# Antibody variants against a DUF6911 family protein

The target was a DUF6911 family protein from Pseudomonadota.

Target sequence (residues written without a prefix): MKFLLSWVIEDKGGHTYSFNWDFLKNLLINLKNSRGSITLSIIDRETGITSLQTQAENNNYLLTLEDETEDEIDIKSYFNELGEQGQIEILGDYWDKRQVTNDYSMILDMFSQYYLTGDINRDYIK

Starting antibody Fv (heavy chain H: and light chain L:, each numbered sequentially): VH: EVQLQQSGAELVKPGASVKLSCKASGYIFTNFHMHWVKQRPGRGLEWIGRINVLLDIVKYNEKFKSKATLTVDKPSSTAYMQLSSLTSEDSAVYYCARLDLGEYAGLKYWGQGTTLTVSS VL: QAVVTQESALTTSPGETVTLTCRSSTGAITTGTKVNWVQEKPDHLFTGLIGGKNNRLPGVPARFSGSLIGNKAALTITGAQTEDEAIYFCALLLGYEWVFGGGTKLTVL

Co-folded model of the target and the binder:
Amino acid sequence: MKFLLSWVIEDKGGHTYSFNWDFLKNLLINLKNSRGSITLSIIDRETGITSLQTQAENNNYLLTLEDETEDEIDIKSYFNELGEQGQIEILGDYWDKRQVTNDYSMILDMFSQYYLTGDINRDYIK
Amino acid sequence: EVQLQQSGAELVKPGASVKLSCKASGYIFTNFHMHWVKQRPGRGLEWIGRINVLLDIVKYNEKFKSKATLTVDKPSSTAYMQLSSLTSEDSAVYYCARLDLGEYAGLKYWGQGTTLTVSS
Amino acid sequence: QAVVTQESALTTSPGETVTLTCRSSTGAITTGTKVNWVQEKPDHLFTGLIGGKNNRLPGVPARFSGSLIGNKAALTITGAQTEDEAIYFCALLLGYEWVFGGGTKLTVL
Repeated sequence: MKFLLSWVIEDKGGHTYSFNWDFLKNLLINLKNSRGSITLSIIDRETGITSLQTQAENNNYLLTLEDETEDEIDIKSYFNELGEQGQIEILGDYWDKRQVTNDYSMILDMFSQYYLTGDINRDYIK
Repeated sequence: EVQLQQSGAELVKPGASVKLSCKASGYIFTNFHMHWVKQRPGRGLEWIGRINVLLDIVKYNEKFKSKATLTVDKPSSTAYMQLSSLTSEDSAVYYCARLDLGEYAGLKYWGQGTTLTVSS
Repeated sequence: QAVVTQESALTTSPGETVTLTCRSSTGAITTGTKVNWVQEKPDHLFTGLIGGKNNRLPGVPARFSGSLIGNKAALTITGAQTEDEAIYFCALLLGYEWVFGGGTKLTVL
């Protein structure tokens, strides 16, 4: 699997094709209590999850993925059906509160799974 | 606030090419895909294609593969569409639109449109 | 080649409920189908209303709702207002391509 890792945290961004888990984990730590995004993409894949992204502000996280089949593209996100309804602002836009989690450990675990296996647990992904 | 600001109206001759622009502001440009849509009177809307801004990967409507070329300039947060070998059939209003992600995969924000007139 | 079909025009009055429909020539629209509804007001002012699987986009007035009726997608305006006079387009994600309908001109008198 060939990865592209891209990030913007506060006013600083970057990208790299070469990194280890510790580098990615440190970006995720830096996103905590901050604002920005981290995107991890598998660039040599035609089917499966081609991109995993988190957008964050004030320990509120969106988690989205791009899932491709031979015939379809699907854009999915974290979604808690039992969550509080309403809206919350993240990175200049408004999102359904049910798309948003404050569970940093879940975000870290999803990026760990994707980095290691190219897939994630989809229990909370719709 | 999210805004998509498109370039001004164009008047061009048949056979020429034109490059239309769409400048994004108020969000992280590389986090979303940009879509392009054509509108002719009485013909409704036609989806031209989308560009994955981060990866520079494009999916085209088959009808537009030989007509349109989608690109981005990440430093300026600007998406471009070049239309080649222009004919009167290319006279239309062209829009950029940002697709929201996940459960609400919707064309939430639209540019104001660019009118292209192809006239001899 | 897929064709997405909408009513060409509908007329309603302020306070009434009106439903616009959208169907695909290639099959039934299901709960898994990505459906968009967008509103066009004069001078090419486009606004997204419904996205994903018939979900109202955040910030859209509550009188707008997306649903499935039989094998069609539907946009319902509950308690139409004069400012709802517009052209309404549906779009379906069919494979990798978004296919738009021809649009419904809604008149509110």

All structures and binding changes here were computed, and none was checked by experiment.

1. H:A105L made predicted binding much weaker. The alanine in CDR-H3 had no lasting contact, whereas leucine reached I75. However, H:N31 lost its hold on Q55 and H:F32 left W95, suggesting that the extra bulk disturbed the fit elsewhere.

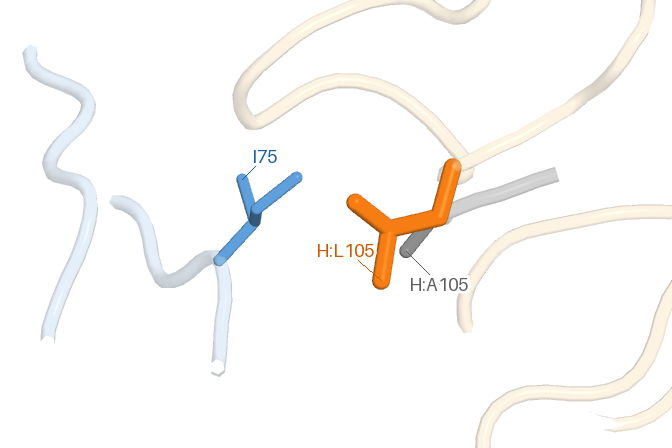
H:A105L beside I75, with the old side chain gray, the new one orange and target residues blue. Each close-up shows one of several predicted models, with close polar atoms joined by dashes; only those that persist from model to model count as bonds in the text.

2. The H:D100T variant was predicted to gain affinity and became the best design so far. The CDR-H3 aspartate had sat close to D93, another negative charge. Threonine formed no stable contact of its own, so the gain probably came from relieving that repulsion.

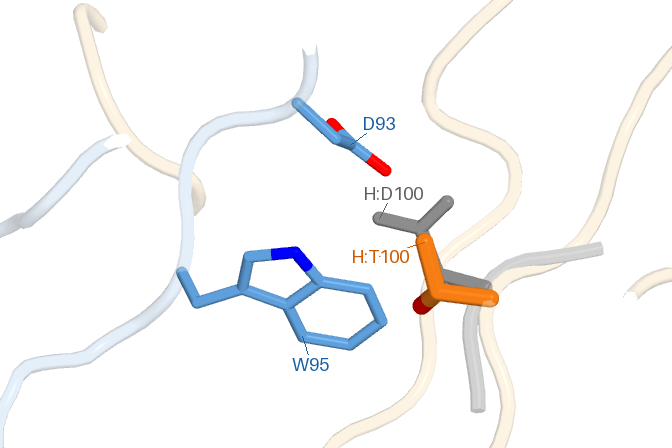
H:D100T with target residues D93 and W95.

3. Here was the deal with H:R50G/H:Y104F: it bound better in the model, and both mutations were kept. H:R50 in CDR-H2, originally paired with E66, by now only grazed the target, and glycine made no contact. In CDR-H3, phenylalanine retained the tyrosine's contact with F79 and added D96 and Q99. That broader packing may have helped, though neither mutation was tested alone.

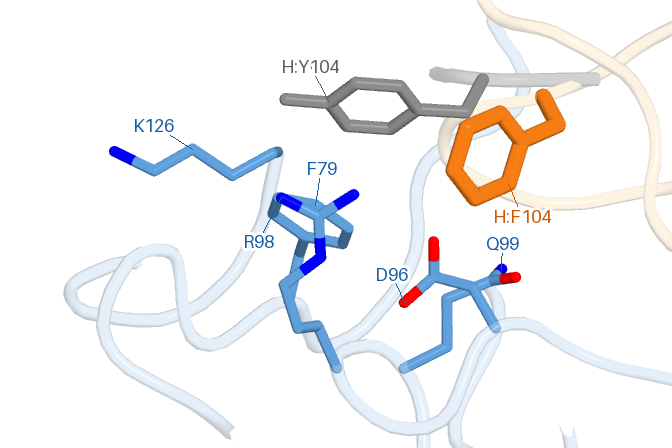
H:Y104F among target residues including F79, D96 and Q99.

4. The computed consequence of H:E103P/H:F104Y was roughly preserved binding, so the best design so far stood. Proline, which has no backbone NH, gave up the glutamate's backbone hydrogen bond to S77, while the restored tyrosine hydroxyl bonded to D96. These changes may have offset each other, or both may have mattered little.

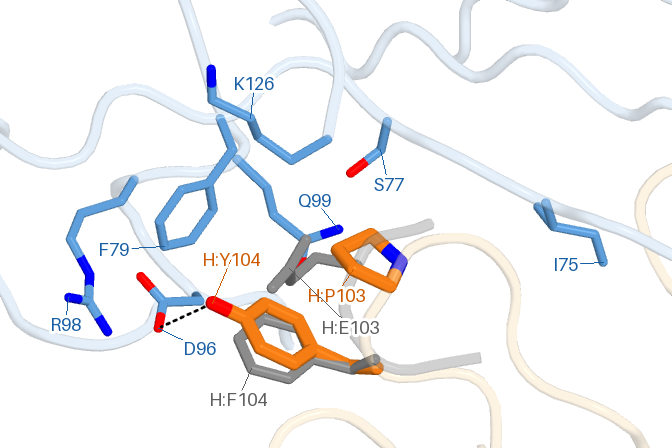
H:E103P and H:F104Y near S77, F79, D96 and Q99.

5. H:L54Y/H:L55D greatly weakened predicted binding. These CDR-H2 leucines had rested against S6, T39 and S41 on the target's strands, and the variant could not be placed reliably. A larger ring and a new charge may suit that surface poorly, but their effects could not be separated.

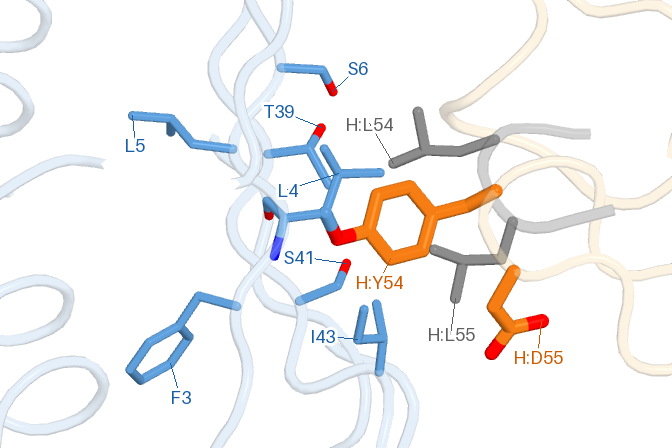
H:L54Y and H:L55D with target residues including S6, T39 and S41.

6. H:F32Y/H:T100I made little difference to predicted binding and was not kept. Both positions touched W95 before and after, and the tyrosine in CDR-H1 added a hydrogen bond to Q55. The tryptophan apparently tolerated either pair, and the extra bond brought no net reward.

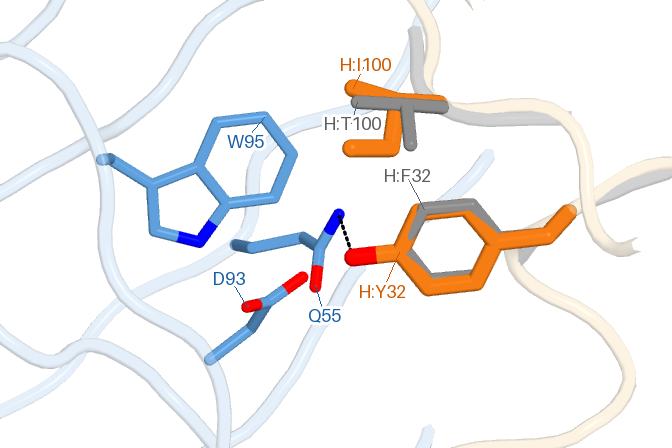
H:F32Y and H:T100I with Q55, D93 and W95.

7. The H:E103P variant was expected to roughly match the affinity of the best design so far, which stayed in place. Proline again lost the backbone bond to S77, but lay against F79 and Q99. The glutamate and its backbone bond therefore seemed replaceable.

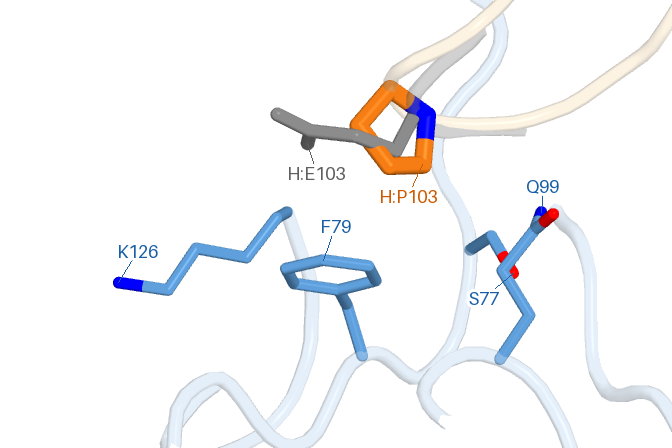
H:E103P near S77, F79, Q99 and K126.

8. With H:I28F/H:Y109F, modelled binding was far worse. In CDR-H1, phenylalanine kept the isoleucine's contacts with V8 and G36 and also reached L91. In CDR-H3, removing the tyrosine hydroxyl erased a hydrogen bond to D93. Losing that polar partner was a plausible cause, although the bulkier H:F28 could also have been responsible.

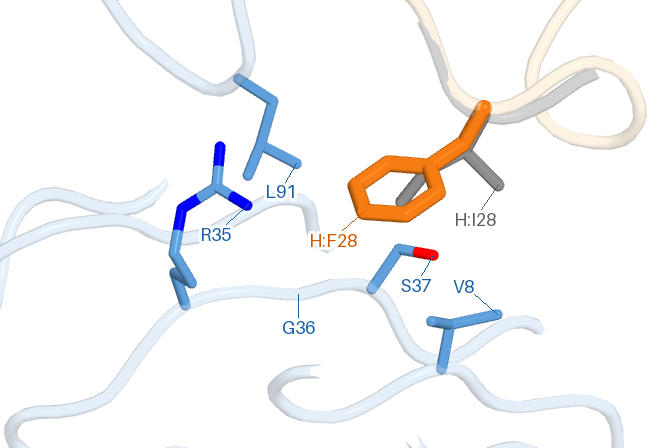
H:I28F with target residues including V8, G36 and L91.

9. The predicted consequence of H:N52Y/L:P58Q was sharply weakened binding. H:N52 in CDR-H2 had hydrogen-bonded to E66, and tyrosine found no lasting partner. L:P58 in CDR-L2 had nestled against Y94 and W95, a natural setting for a proline ring, while glutamine merely brushed D93. L:Y96 also lost contacts with the target's acidic loop, so the disruption seemed to spread.

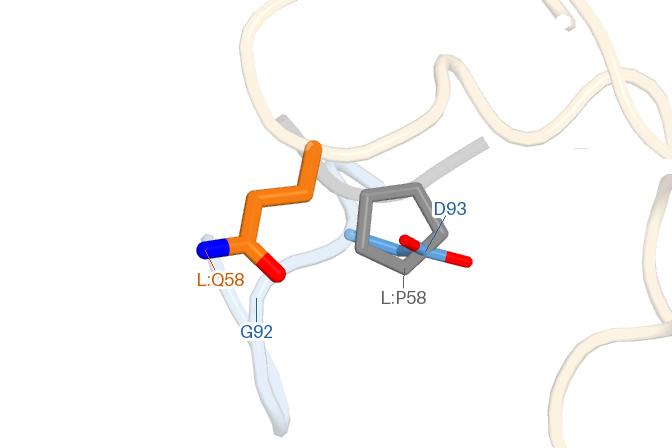
L:P58Q near G92 and D93, with the old binder laid onto the new pose.

10. L:K53T weakened computed binding. Neither residue at this CDR-L2 position held a contact with the target. H:L99 slipped off I75 and L:P58 off W95, but the contacts did not reveal why.

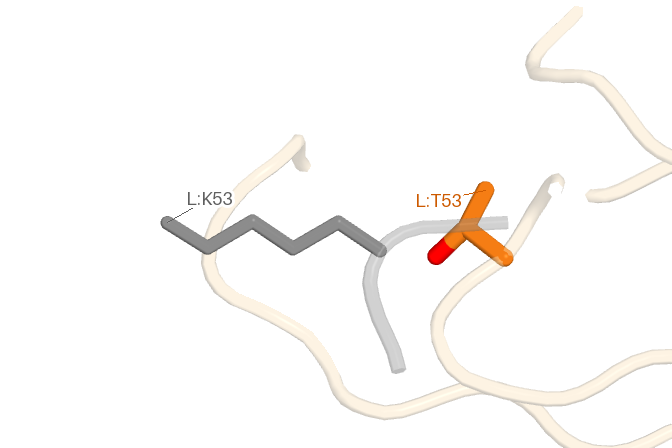
L:K53T, with the old binder laid onto the new pose and no target residue close enough to draw.

11. H:F32L/H:L101R made predicted binding much weaker. Shrinking H:F32 removed its contact with W95. In CDR-H3, arginine retained the leucine's contacts with T64 and I75, adding hydrogen bonds to Q53 and T64 and a salt bridge to E66. These gains apparently could not cover the lost aromatic contact, the cost of tucking a charge into the interface, or both.

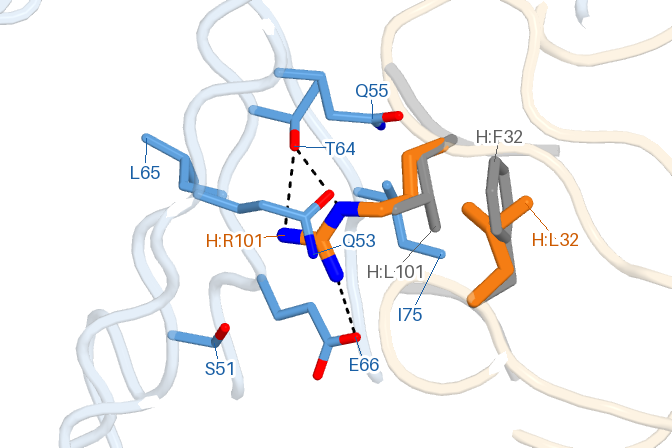
H:F32L and H:L101R with target residues including Q53, T64, E66 and I75.

12. The H:E103H/H:Y109R variant was predicted to gain affinity and became the best design so far. Histidine preserved the backbone bond to S77 and the contact with F79, while adding packing and hydrogen bonds involving Q99 and K126. Arginine replaced the tyrosine's hydrogen bond to D93 with a salt bridge. Either change could have contributed.

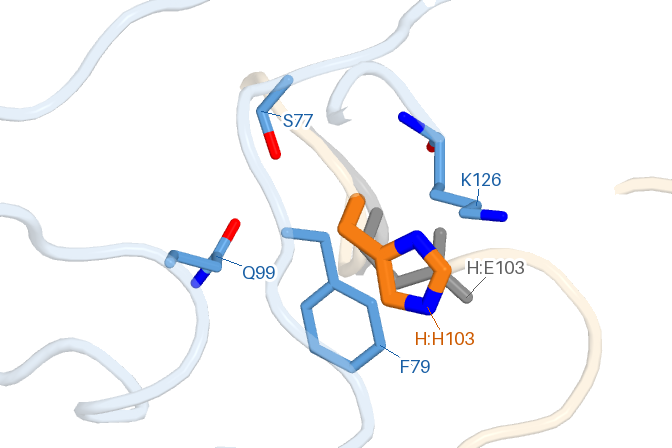
H:E103H with S77, F79, Q99 and K126.

13. For H:I28A/L:Y96F, the model gave far worse binding. Alanine no longer reached V8 and G36. In CDR-L3, phenylalanine still lay along the acidic loop but lacked the hydroxyl that had bonded to E68 and the backbones of T69 and E72. Both losses were plausible causes.

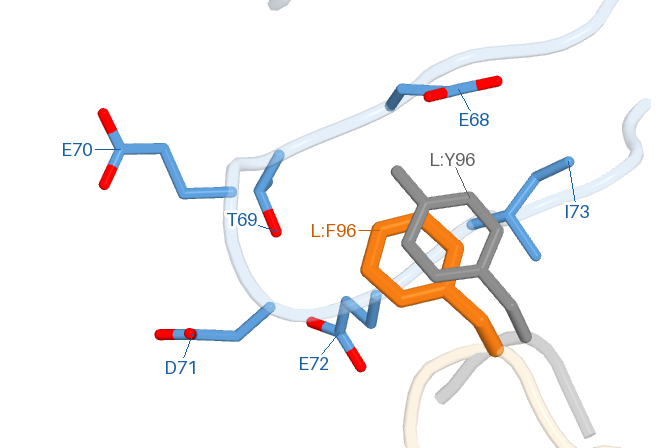
L:Y96F beside the target stretch from E68 to I73.

14. The expected consequence of H:A105S/L:G95E was weakened binding. H:A105 by now sat against I75, which the more polar serine hardly reached. L:G95 in CDR-L3 had skimmed D71, E72 and I73, whereas glutamate made no stable contact. Repulsion from that acidic loop and poorer packing at I75 may each have played a part.

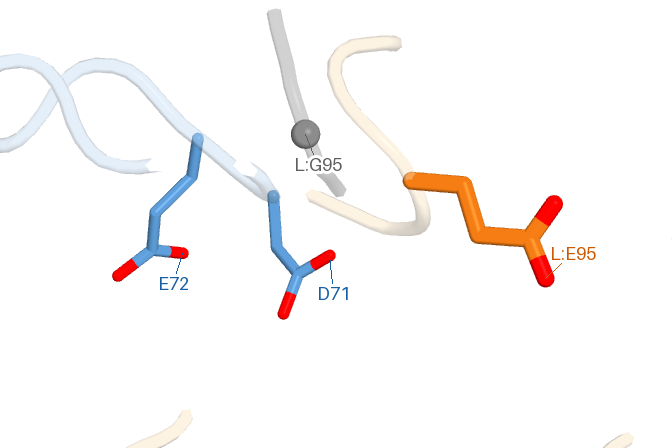
L:G95E near D71 and E72.

15. H:L55F/H:R98Y strongly weakened predicted binding. The leucine had touched S41, and the CDR-H3 arginine had formed a salt bridge with D93. Tyrosine could not supply that charge, and phenylalanine might have crowded the strand, but no dependable complex emerged to test either idea.

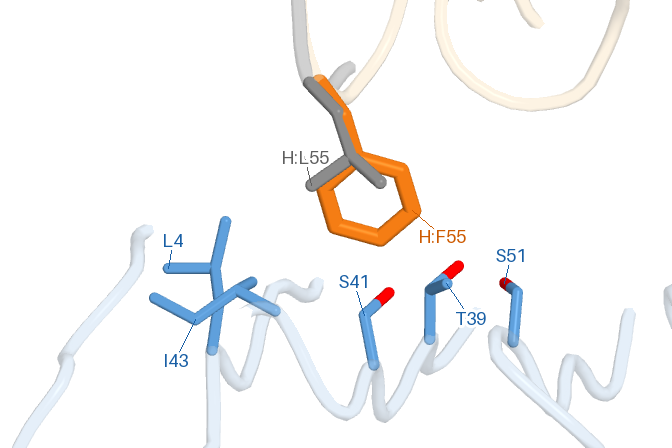
H:L55F near T39 and S41, with the variant laid onto the earlier design's pose.

16. H:H103P made predicted binding weaker. Proline still touched F79 and Q99 but lost the hydrogen bonds to S77, Q99 and K126. Since proline had earlier matched glutamate here, the S77 bond alone was an unlikely explanation, and histidine's further interactions probably mattered.

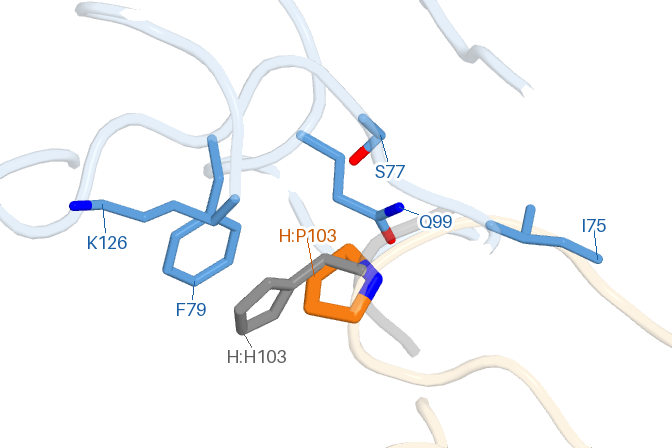
H:H103P with target residues including S77, F79, Q99 and K126.

17. The H:G102L variant was predicted to lose much of its affinity. This CDR-H3 glycine had lain just within reach of T64, I75, K76, S77 and Q99, and with leucine the binding arrangement became uncertain. There was probably no room for the side chain, or the loop needed a backbone shape that favors glycine.

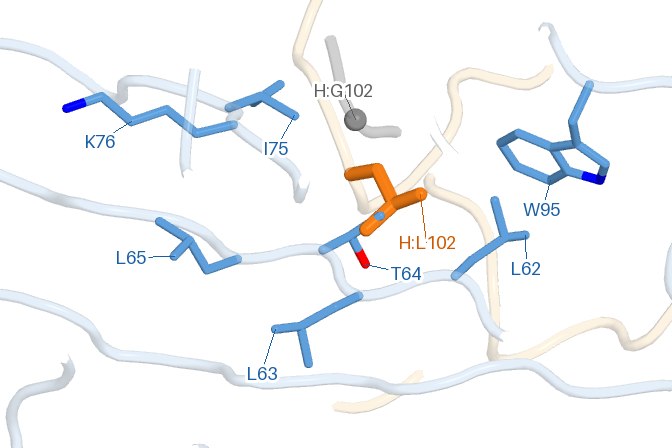
H:G102L near T64, I75 and K76, with the variant laid onto the earlier design's pose.

The best design overall was variant 12, carrying H:R50G/H:D100T/H:E103H/H:Y104F/H:Y109R and an unchanged light chain. It was predicted to bind far better than the start, with a confidently modelled interface.

Final sequence: VH: EVQLQQSGAELVKPGASVKLSCKASGYIFTNFHMHWVKQRPGRGLEWIGGINVLLDIVKYNEKFKSKATLTVDKPSSTAYMQLSSLTSEDSAVYYCARLTLGHFAGLKRWGQGTTLTVSS VL: QAVVTQESALTTSPGETVTLTCRSSTGAITTGTKVNWVQEKPDHLFTGLIGGKNNRLPGVPARFSGSLIGNKAALTITGAQTEDEAIYFCALLLGYEWVFGGGTKLTVL

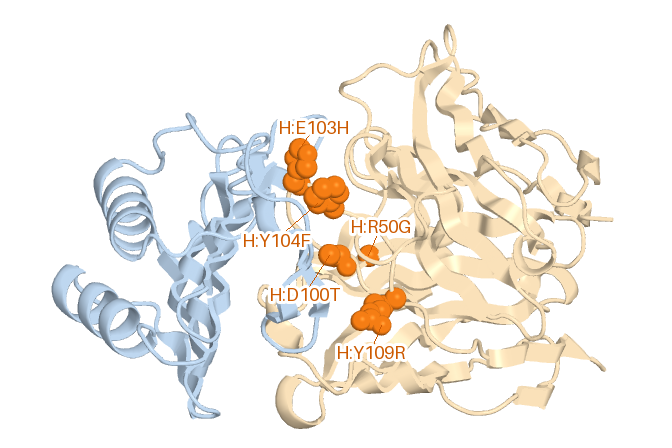
The final complex, with the target pale blue, the binder pale orange and side chains that differ from the start as orange spheres.

So what did this target want? Around D93, the predictions favored positive charge from H:R98 and H:R109, with a neutral residue at H:100. Near F79, Q99 and K126, they favored histidine at H:103 beside an aromatic ring at H:104. Against T64 and I75, they favored a compact CDR-H3, with leucine at H:101, glycine at H:102 and alanine at H:105.

The favored designs also kept an aromatic H:32 and L:P58 against W95, and aliphatic H:I28, H:L54 and H:L55 on the strands. Polar contacts came from H:N31 at S37, Q53 and Q55, H:H33 at E66, L:K34 at D74, and the L:Y96 hydroxyl at the acidic loop. Support for these positions was less direct, since they were changed only in pairs or never varied.

The predictions argued against negative charge near D93 and possibly the acidic loop, against bulk at H:102 or H:105, and against replacing L:K53 with threonine despite its lack of contacts. New contacts alone were a poor guide, as several variants gained them and still lost predicted affinity.